# Side-chain swaps in a minibinder against a GntR-type protein

The starting design is an 89-residue helical minibinder: GRRRSEEERIEEMIDKAIRFLRDYRDDREEFRGEEDEEEEEEEENAAIIFGLLFYLSPLSPREYADYVRQFMPDSPDEERFLDFIESLQ

Its target is an HTH gntR-type domain-containing protein from Eubacteriales: MLELNYRDARPIYEQIKDGLRRLILSDVIRQDEKLPSVRELASQLAINPNTIQKAYRELEQEGYVYTVSGRGSFAAPLSDVRSGRQEILLEQFDETVTELLYLKKDPDELKKRIDELQQGGAKS

Co-folded model of the target and the binder:
């Protein structure tokens, strides 16, 4: 009898969605690969099937998953997923940077932060 | 600084699991000429379930090992996953 100790207070379906998205974007789940059935995943992780179903449905709405009638749910092609995710993240980046600039953050420090992240470490 | 935050340590562990799972998938794809679609689906499901386990919950090495034994009973890959879990200590 194993109980999961979830990382944070976000709804469980959001954590599952984020985890699956991470696995798709990192190529652990390959393009056009079939995802486990809702029932199998729910059973293996001891999670409510409705929670898994909600996560799958939302990933489909976001373009990370597609459904083939009678065959199940599949990971979308990685190139399409990568491109769509980048657009979302760039919109969030623009909003964040715009607010930082309103707060008078030095643009050169923002550029320096990007360089630091490229070298494999998050820095303050 | 000197000490990583718990969040950074967890992210590092997730990254290690992701790299391990990608390597596992790549090794199994070398046998793609083999016949059994059920074995291929089992490998895919095991990788997804294991990856989600690491993402969702900070468990002890023993607890992760218990999940591996549930996912992969009698599998020749069980030892490989157990070895990975021990490497995290």
């Amino acid at each position: 009898m194993l109980e999961l100790n979830y990382r944070d207070a976000r709804p469980i379906y959001e954590q599952i969605k984020d985890g699956l998205r991470r696995l798709i974007l990192s190529d652990v789940i390959r393009q056009d690969e079939k995802l486990p059935s809702v029932r199998e995943l729910a059973s293996q992780l001891a999670i409510n099937p409705n929670t898994i179903q909600k996560a799958y449905r939302e990933l489909e709405q976001e373009g990370y998953v597609y459904t083939v009638s009678g065959r199940g749910s599949f990971a979308a092609p990685l190139s399409d997923v990568r491109s769509g995710r980048q657009e979302i993240l760039l919109e969030q980046f623009d909003e964040t940077v715009t607010e930082l600039l309103y707060l008078k953050k030095d643009p050169d420090e923002l550029k320096k932060r990007i360089d630091e992240l490229q070298q494999g470490g998050a820095k303050s | 600084g000197r000490r990583r935050s718990e969040e950074e340590r967890i992210e590092e562990m997730i990254d290690k699991a992701i790299r391990f799972l990608r390597d596992y998938r790549d090794d199994r794809e070398e046998f793609r000429g083999e016949e059994d679609e059920e074995e291929e689906e089992e490998e895919e499901n095991a990788a997804i379930i294991f990856g989600l386990l690491f993402y969702l919950s900070p468990l002890s090495p023993r607890e992760y090992a218990d999940y591996v034994r549930q996912f992969m009973p009698d599998s020749p890959d069980e030892e490989r996953f157990l070895d990975f879990i021990e490497s995290l200590q």

Every structure and effect here is predicted, and nothing is measured.

The binder's first helix lies along target residues R22 to E33, combining salt bridges with nonpolar contacts around V28. Its second helix sets L52 and L56 against a largely hydrophobic surface that includes the target's I16, G19, L20 and L41. The following loop and third helix reach the target's N-terminal segment and Q44. This design is the first baseline, meaning the best design so far, on which each new one is built.

## R22Y and N45T

Does this design retain, exceed or fall short of the baseline's predicted binding? It falls far short. In the baseline, binder R22 rests on target V28, while binder N45 touches target P36 and hydrogen-bonds to E40. Threonine may be too short for that bond, but the variant cannot be placed reliably, and either swap could be responsible.

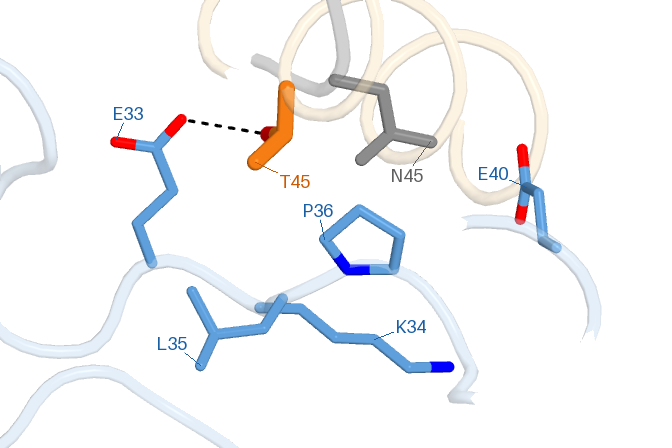
N45T near target E33, K34, P36 and E40, with the old side chain gray, the new one orange and target residues blue. These views use one predicted model apiece and draw its polar contacts as dashes; some don't hold up in repeat predictions, and the text doesn't count them.

## L21I and E44D

What do these swaps do to predicted affinity? They lower it. Binder I21 only grazes target V28, where leucine sits snugly, and binder D44 remains near the like charge of target E33 while losing glutamate's packing there. Farther away, binder L56 loses its backbone hydrogen bond to target R7. The pair seems to give up contact without relieving the repulsion.

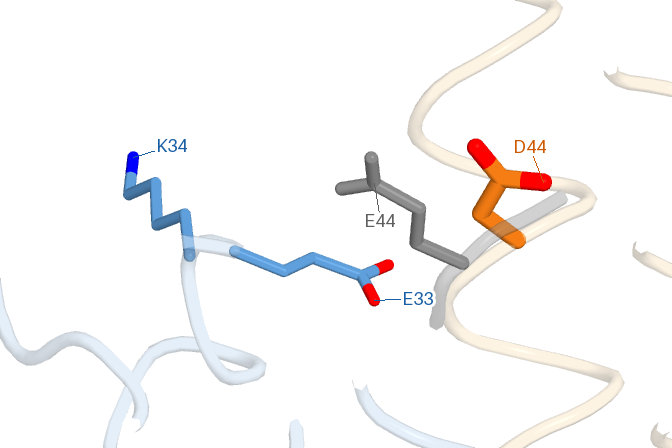
E44D beside target E33 and K34.

## L21N and Y67V

Do these swaps hurt binding? Yes, they are predicted to hurt it badly. Binder L21 ordinarily covers target V28, and binder Y67 lies against target L2 and L45. Polar asparagine and small valine plausibly serve those nonpolar patches poorly, though no dependable model of the complex emerges.

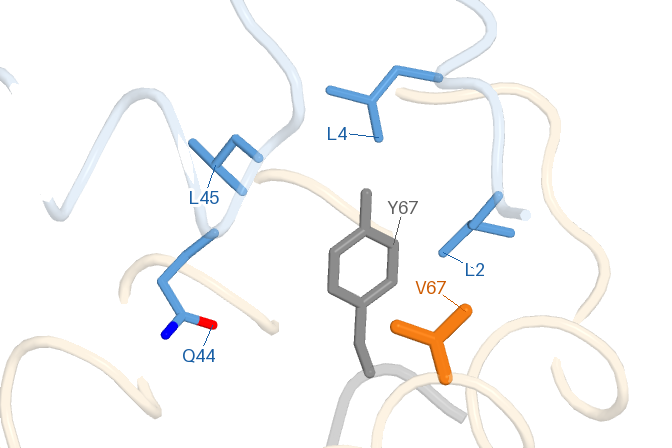
Y67V laid onto the baseline's pose, with target L2, L4, Q44 and L45.

## I14E and I49Y

Is this pair harmful or helpful? Very harmful, according to the prediction. Binder Y49 extends its contact from target Q44 to P36, E40 and L41, hydrogen-bonding to E40. Binder E14, replacing a marginal contact, forms a salt bridge with target R22. However, binder E11, D15 and I18 all lose their hold on that arginine, which may outweigh the local gains.

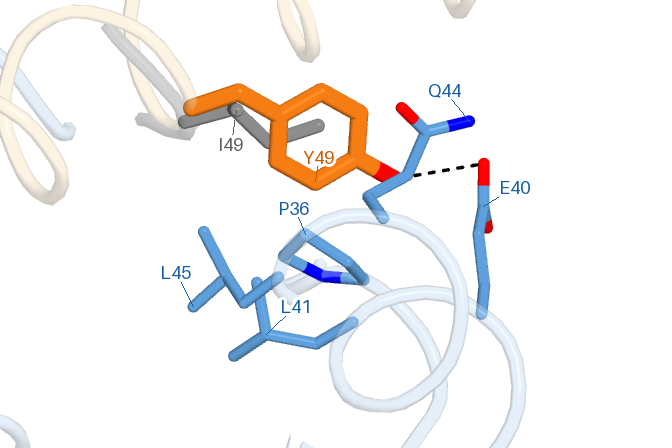
I49Y among target P36, E40, L41, Q44 and L45.

## E11W and R25H

Does modelled binding go up, down or stay flat? Sharply down. In the baseline, binder E11 pairs with target R22, and binder R25 pairs with target E33 while hydrogen-bonding to the backbone of V28. Tryptophan has no charge, and histidine is shorter than arginine and mostly neutral. Both salt bridges probably go, although the variant's position is uncertain.

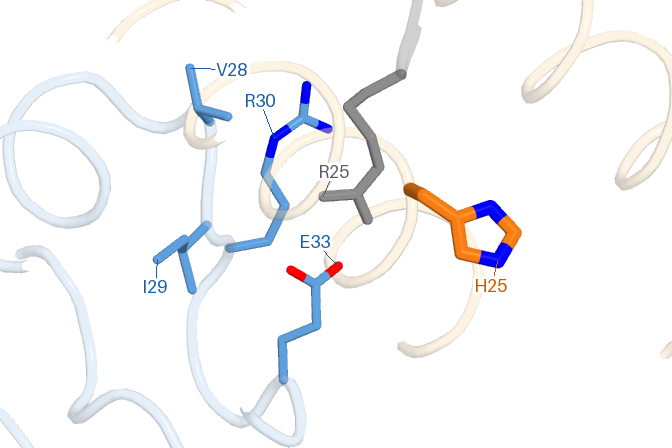
R25H laid onto the baseline's pose, with target V28, I29, R30 and E33.

## R25N and L52I

Would these swaps hurt the binder's grip? Yes, they are expected to weaken it greatly. Asparagine lacks the charge and reach that binder R25 offers target E33. Binder L52 fits against target G19, L20, L41 and L45, where isoleucine's branch near the backbone may sit awkwardly. Without a trustworthy structure, both explanations remain inferences.

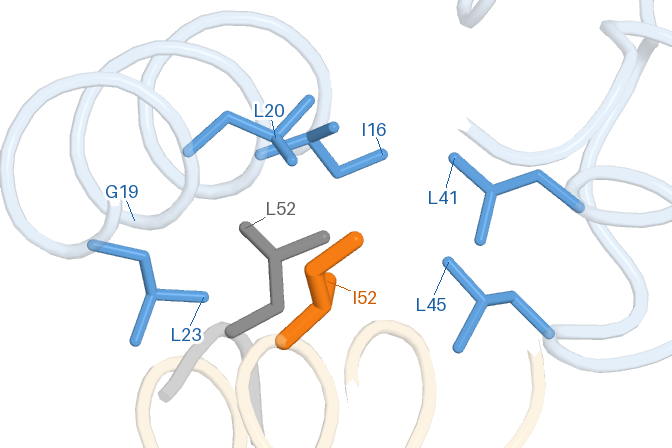
L52I amid target I16, G19, L20, L23, L41 and L45.

## E41D and L56V

Does this design match, beat or trail the baseline in predicted binding? It trails. Binder D41 loses the salt bridge that glutamate makes with target K34. Binder V56 still touches target Q15 and I16 but loses Y6 and the backbone bond to R7, and neighbouring binder S57 releases target L4 and N5. Both swaps preserve chemical character, so reach appears to matter.

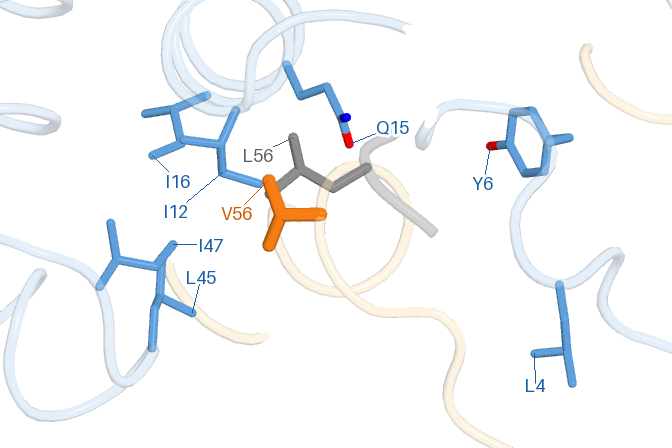
L56V with target L4, Y6, Q15, I16 and L45.

## I18M and P58Q

What happens to computed affinity with these swaps? It drops steeply. Binder I18 normally nestles against target R22 and S26, while binder P58 only brushes target N5. The variant has no convincing placement. Methionine's flexibility could loosen the packing, or removing proline could slacken the loop.

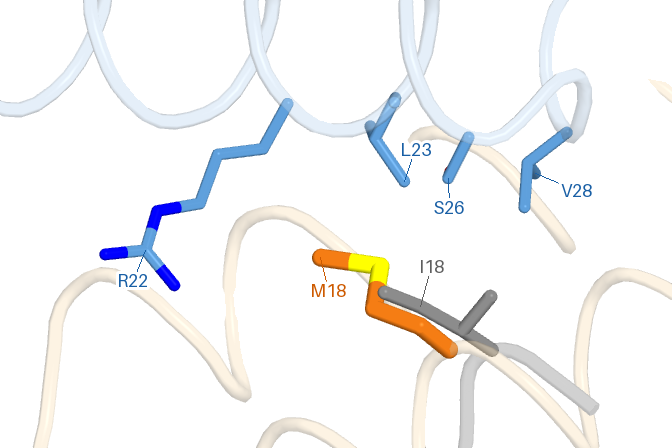
I18M near target R22, L23, S26 and V28.

## N45I and L52Y

Does this pair hurt binding? Yes, severely in the prediction, which leaves the complex unresolved. Isoleucine cannot reproduce the hydrogen bond from binder N45 to target E40. Tyrosine may be too bulky for the space binder L52 fills beside target G19. The earlier N45T and L52I designs fit a need for hydrogen-bonding reach and precise shape, though none isolates either position.

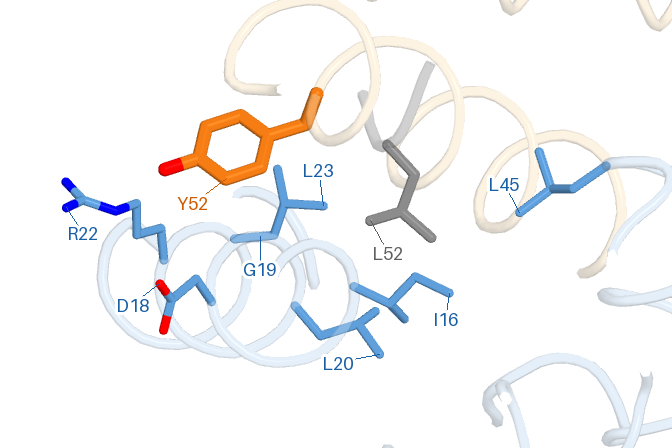
L52Y among target I16, G19, L20, L23 and L45.

## L56D and Y67L

Are these swaps helpful or harmful? Apparently very harmful to predicted binding. Aspartate would bring a charge to where binder L56 meets target Y6, Q15 and I16, and burying it is costly. Leucine offers target L2 and L45 less surface than binder Y67 does. The new contacts are too uncertain to check either idea.

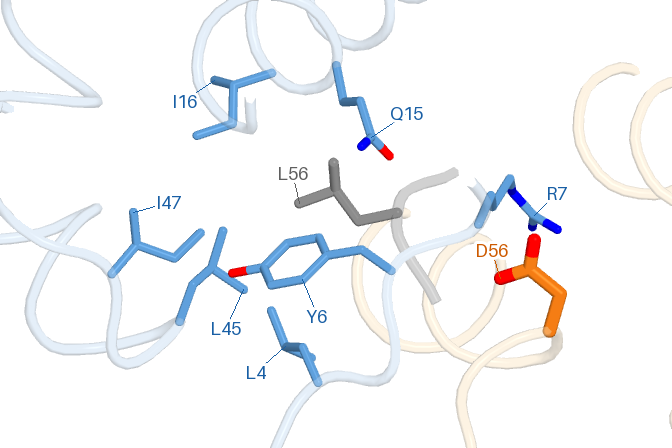
L56D laid onto the baseline's pose, with target Y6, R7, Q15 and I16.

## I10D and F54Q

Up, down or flat: where does predicted binding go? Far down, with no reliable bound arrangement. The contacts do not explain this, since binder I10 hardly reaches target R7 and binder F54 has no lasting target contact. These nonpolar residues may instead support the binder's own fold.

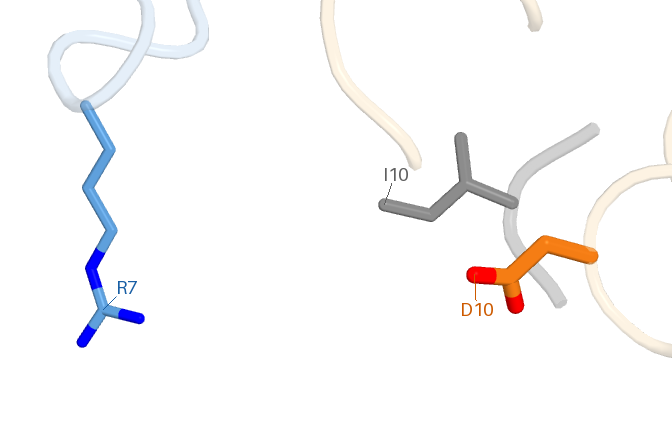
I10D beside target R7.

## D15E and E43R

Would this pair loosen the binder's grip? No, it is predicted to improve it. Binder E15 keeps aspartate's salt bridge to target R22, binder position 43 makes no steady contact before or after, and binder P58 now leans on target R7. Glutamate's extra reach may help, or R43 may ease repulsion within the binder's very acidic stretch. Neither swap is isolated, and both enter the new baseline.

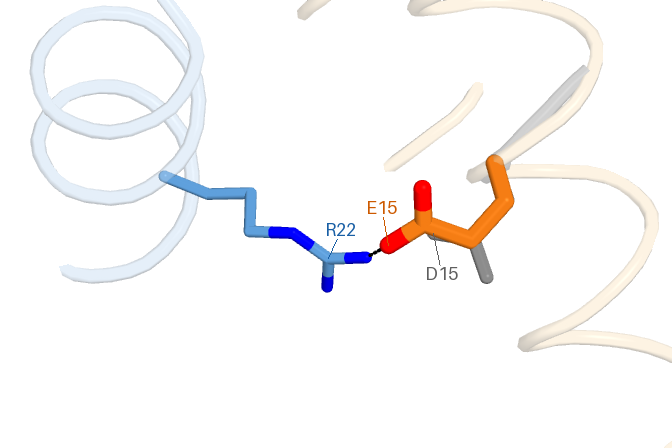
D15E beside target R22.

## R25A and S57F

Does this design retain, exceed or fall short of the new baseline's computed binding? It falls far short. Alanine cannot supply binder R25's links to target V28 and E33. Phenylalanine may crowd the spot where small binder S57 touches target L4 and hydrogen-bonds to the backbone of N5. How the variant would sit is unclear.

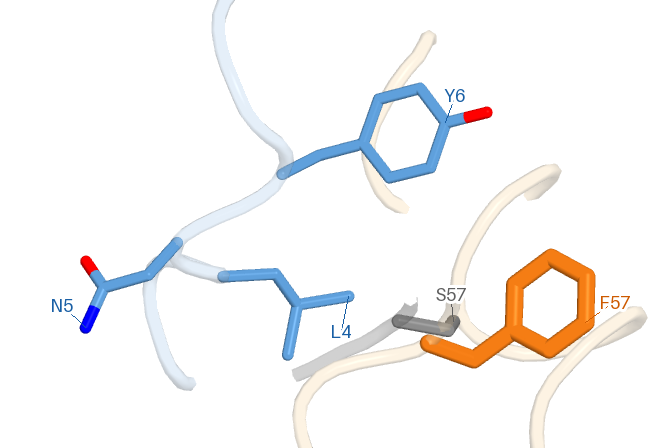
S57F near target L4, N5 and Y6.

## I18S and R25Y

What do these swaps do to expected affinity? They lower it greatly. Binder S18 loses isoleucine's contacts with target R22, S26 and V28, and binder Y25 keeps none of arginine's. The binder shifts: its E11 and E15 leave target R22, and its M13 meets target L45 and I47. This suggests that one or both original residues hold the first helix in place.

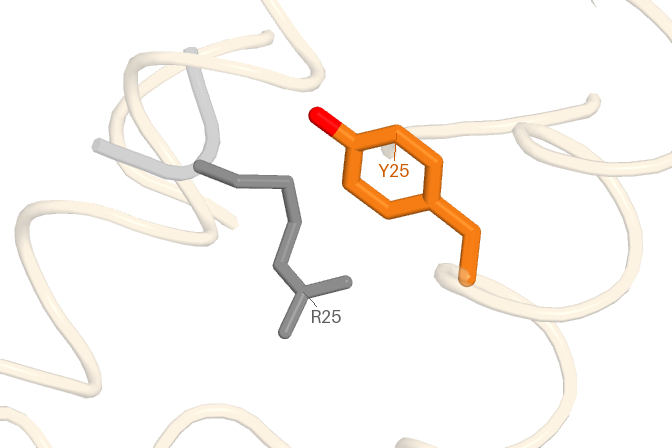
R25Y with the old binder laid onto the new pose and no target residue close enough to draw.

## E63W and F71M

Do these swaps hurt binding? No, they are predicted to help. Binder W63 lies against target M1 and L2, where glutamate has no steady contact, while binder M71 touches target Q44 more lightly than phenylalanine does. Binder I49 gains target P36 and E40, and binder L56 gains target L45, though some contacts around target S26, R30 and E33 fade. Tryptophan covering nonpolar surface is a plausible cause, but the swaps come together, and both join the baseline.

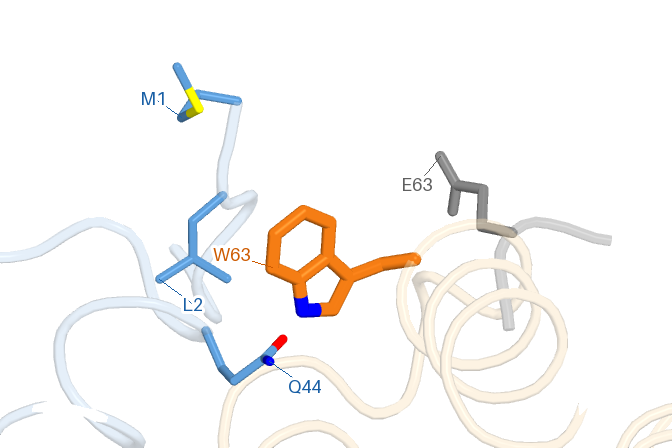
E63W with the old binder laid onto the new pose, near target M1, L2 and Q44.

## I49T and W63E

Is this pair harmful or helpful? Harmful, by the prediction. Returning binder position 63 to glutamate removes the contact with target M1 and L2. Binder T49 trades target P36 and E40 for L41 and L45 and hydrogen-bonds to Q44. The result supports a role for tryptophan, although I49T may share the blame, and the baseline stays.

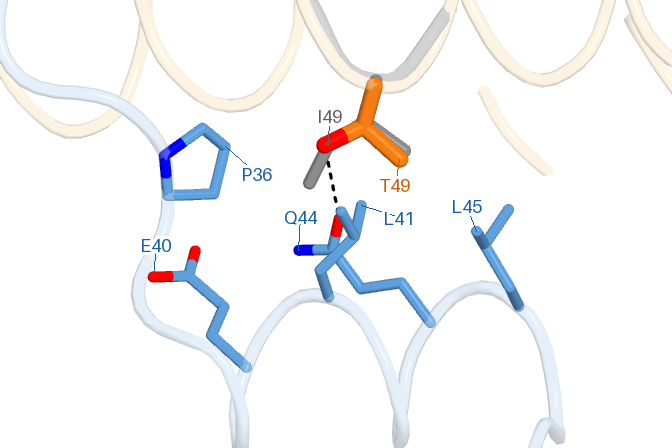
I49T among target P36, E40, L41, Q44 and L45.

## The design with D15E, E43R, E63W and F71M

The best design overall, predicted to bind better than the start, is: GRRRSEEERIEEMIEKAIRFLRDYRDDREEFRGEEDEEEEEERENAAIIFGLLFYLSPLSPRWYADYVRQMMPDSPDEERFLDFIESLQ

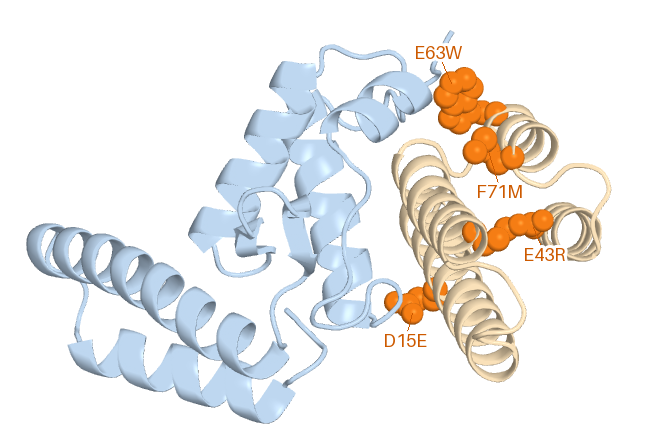
The final complex, with the target pale blue, the binder pale orange and side chains that differ from the start as orange spheres.

Because every swap comes in a pair, preferences at single positions are inferences. The predictions favor a nonpolar centre, with binder L52 against target I16, G19, L20 and L41, binder L56 against target L4, I16 and L45, and binder I48 and I49 around target P36. They also favor binder I18 and L21 over target V28, and large aromatics on the third helix, with binder W63 on target M1 and L2 and binder Y67 on target Q44.

Around this centre, they favor complementary polar groups with enough reach. Binder E11 and E15 meet target R22, binder D26 and E29 meet target R30, and binder E41 meets target K34. Binder R25 engages target E33 and the V28 backbone, binder N45 bonds to target E40, and small binder S57 bonds to the target's N-terminal backbone.

The predictions argue against replacing binder R25, reshaping or charging the central leucines, and making nonpolar binder residues polar, even ones that scarcely meet the target. They also disfavor new contacts that come at the expense of the network around target R22.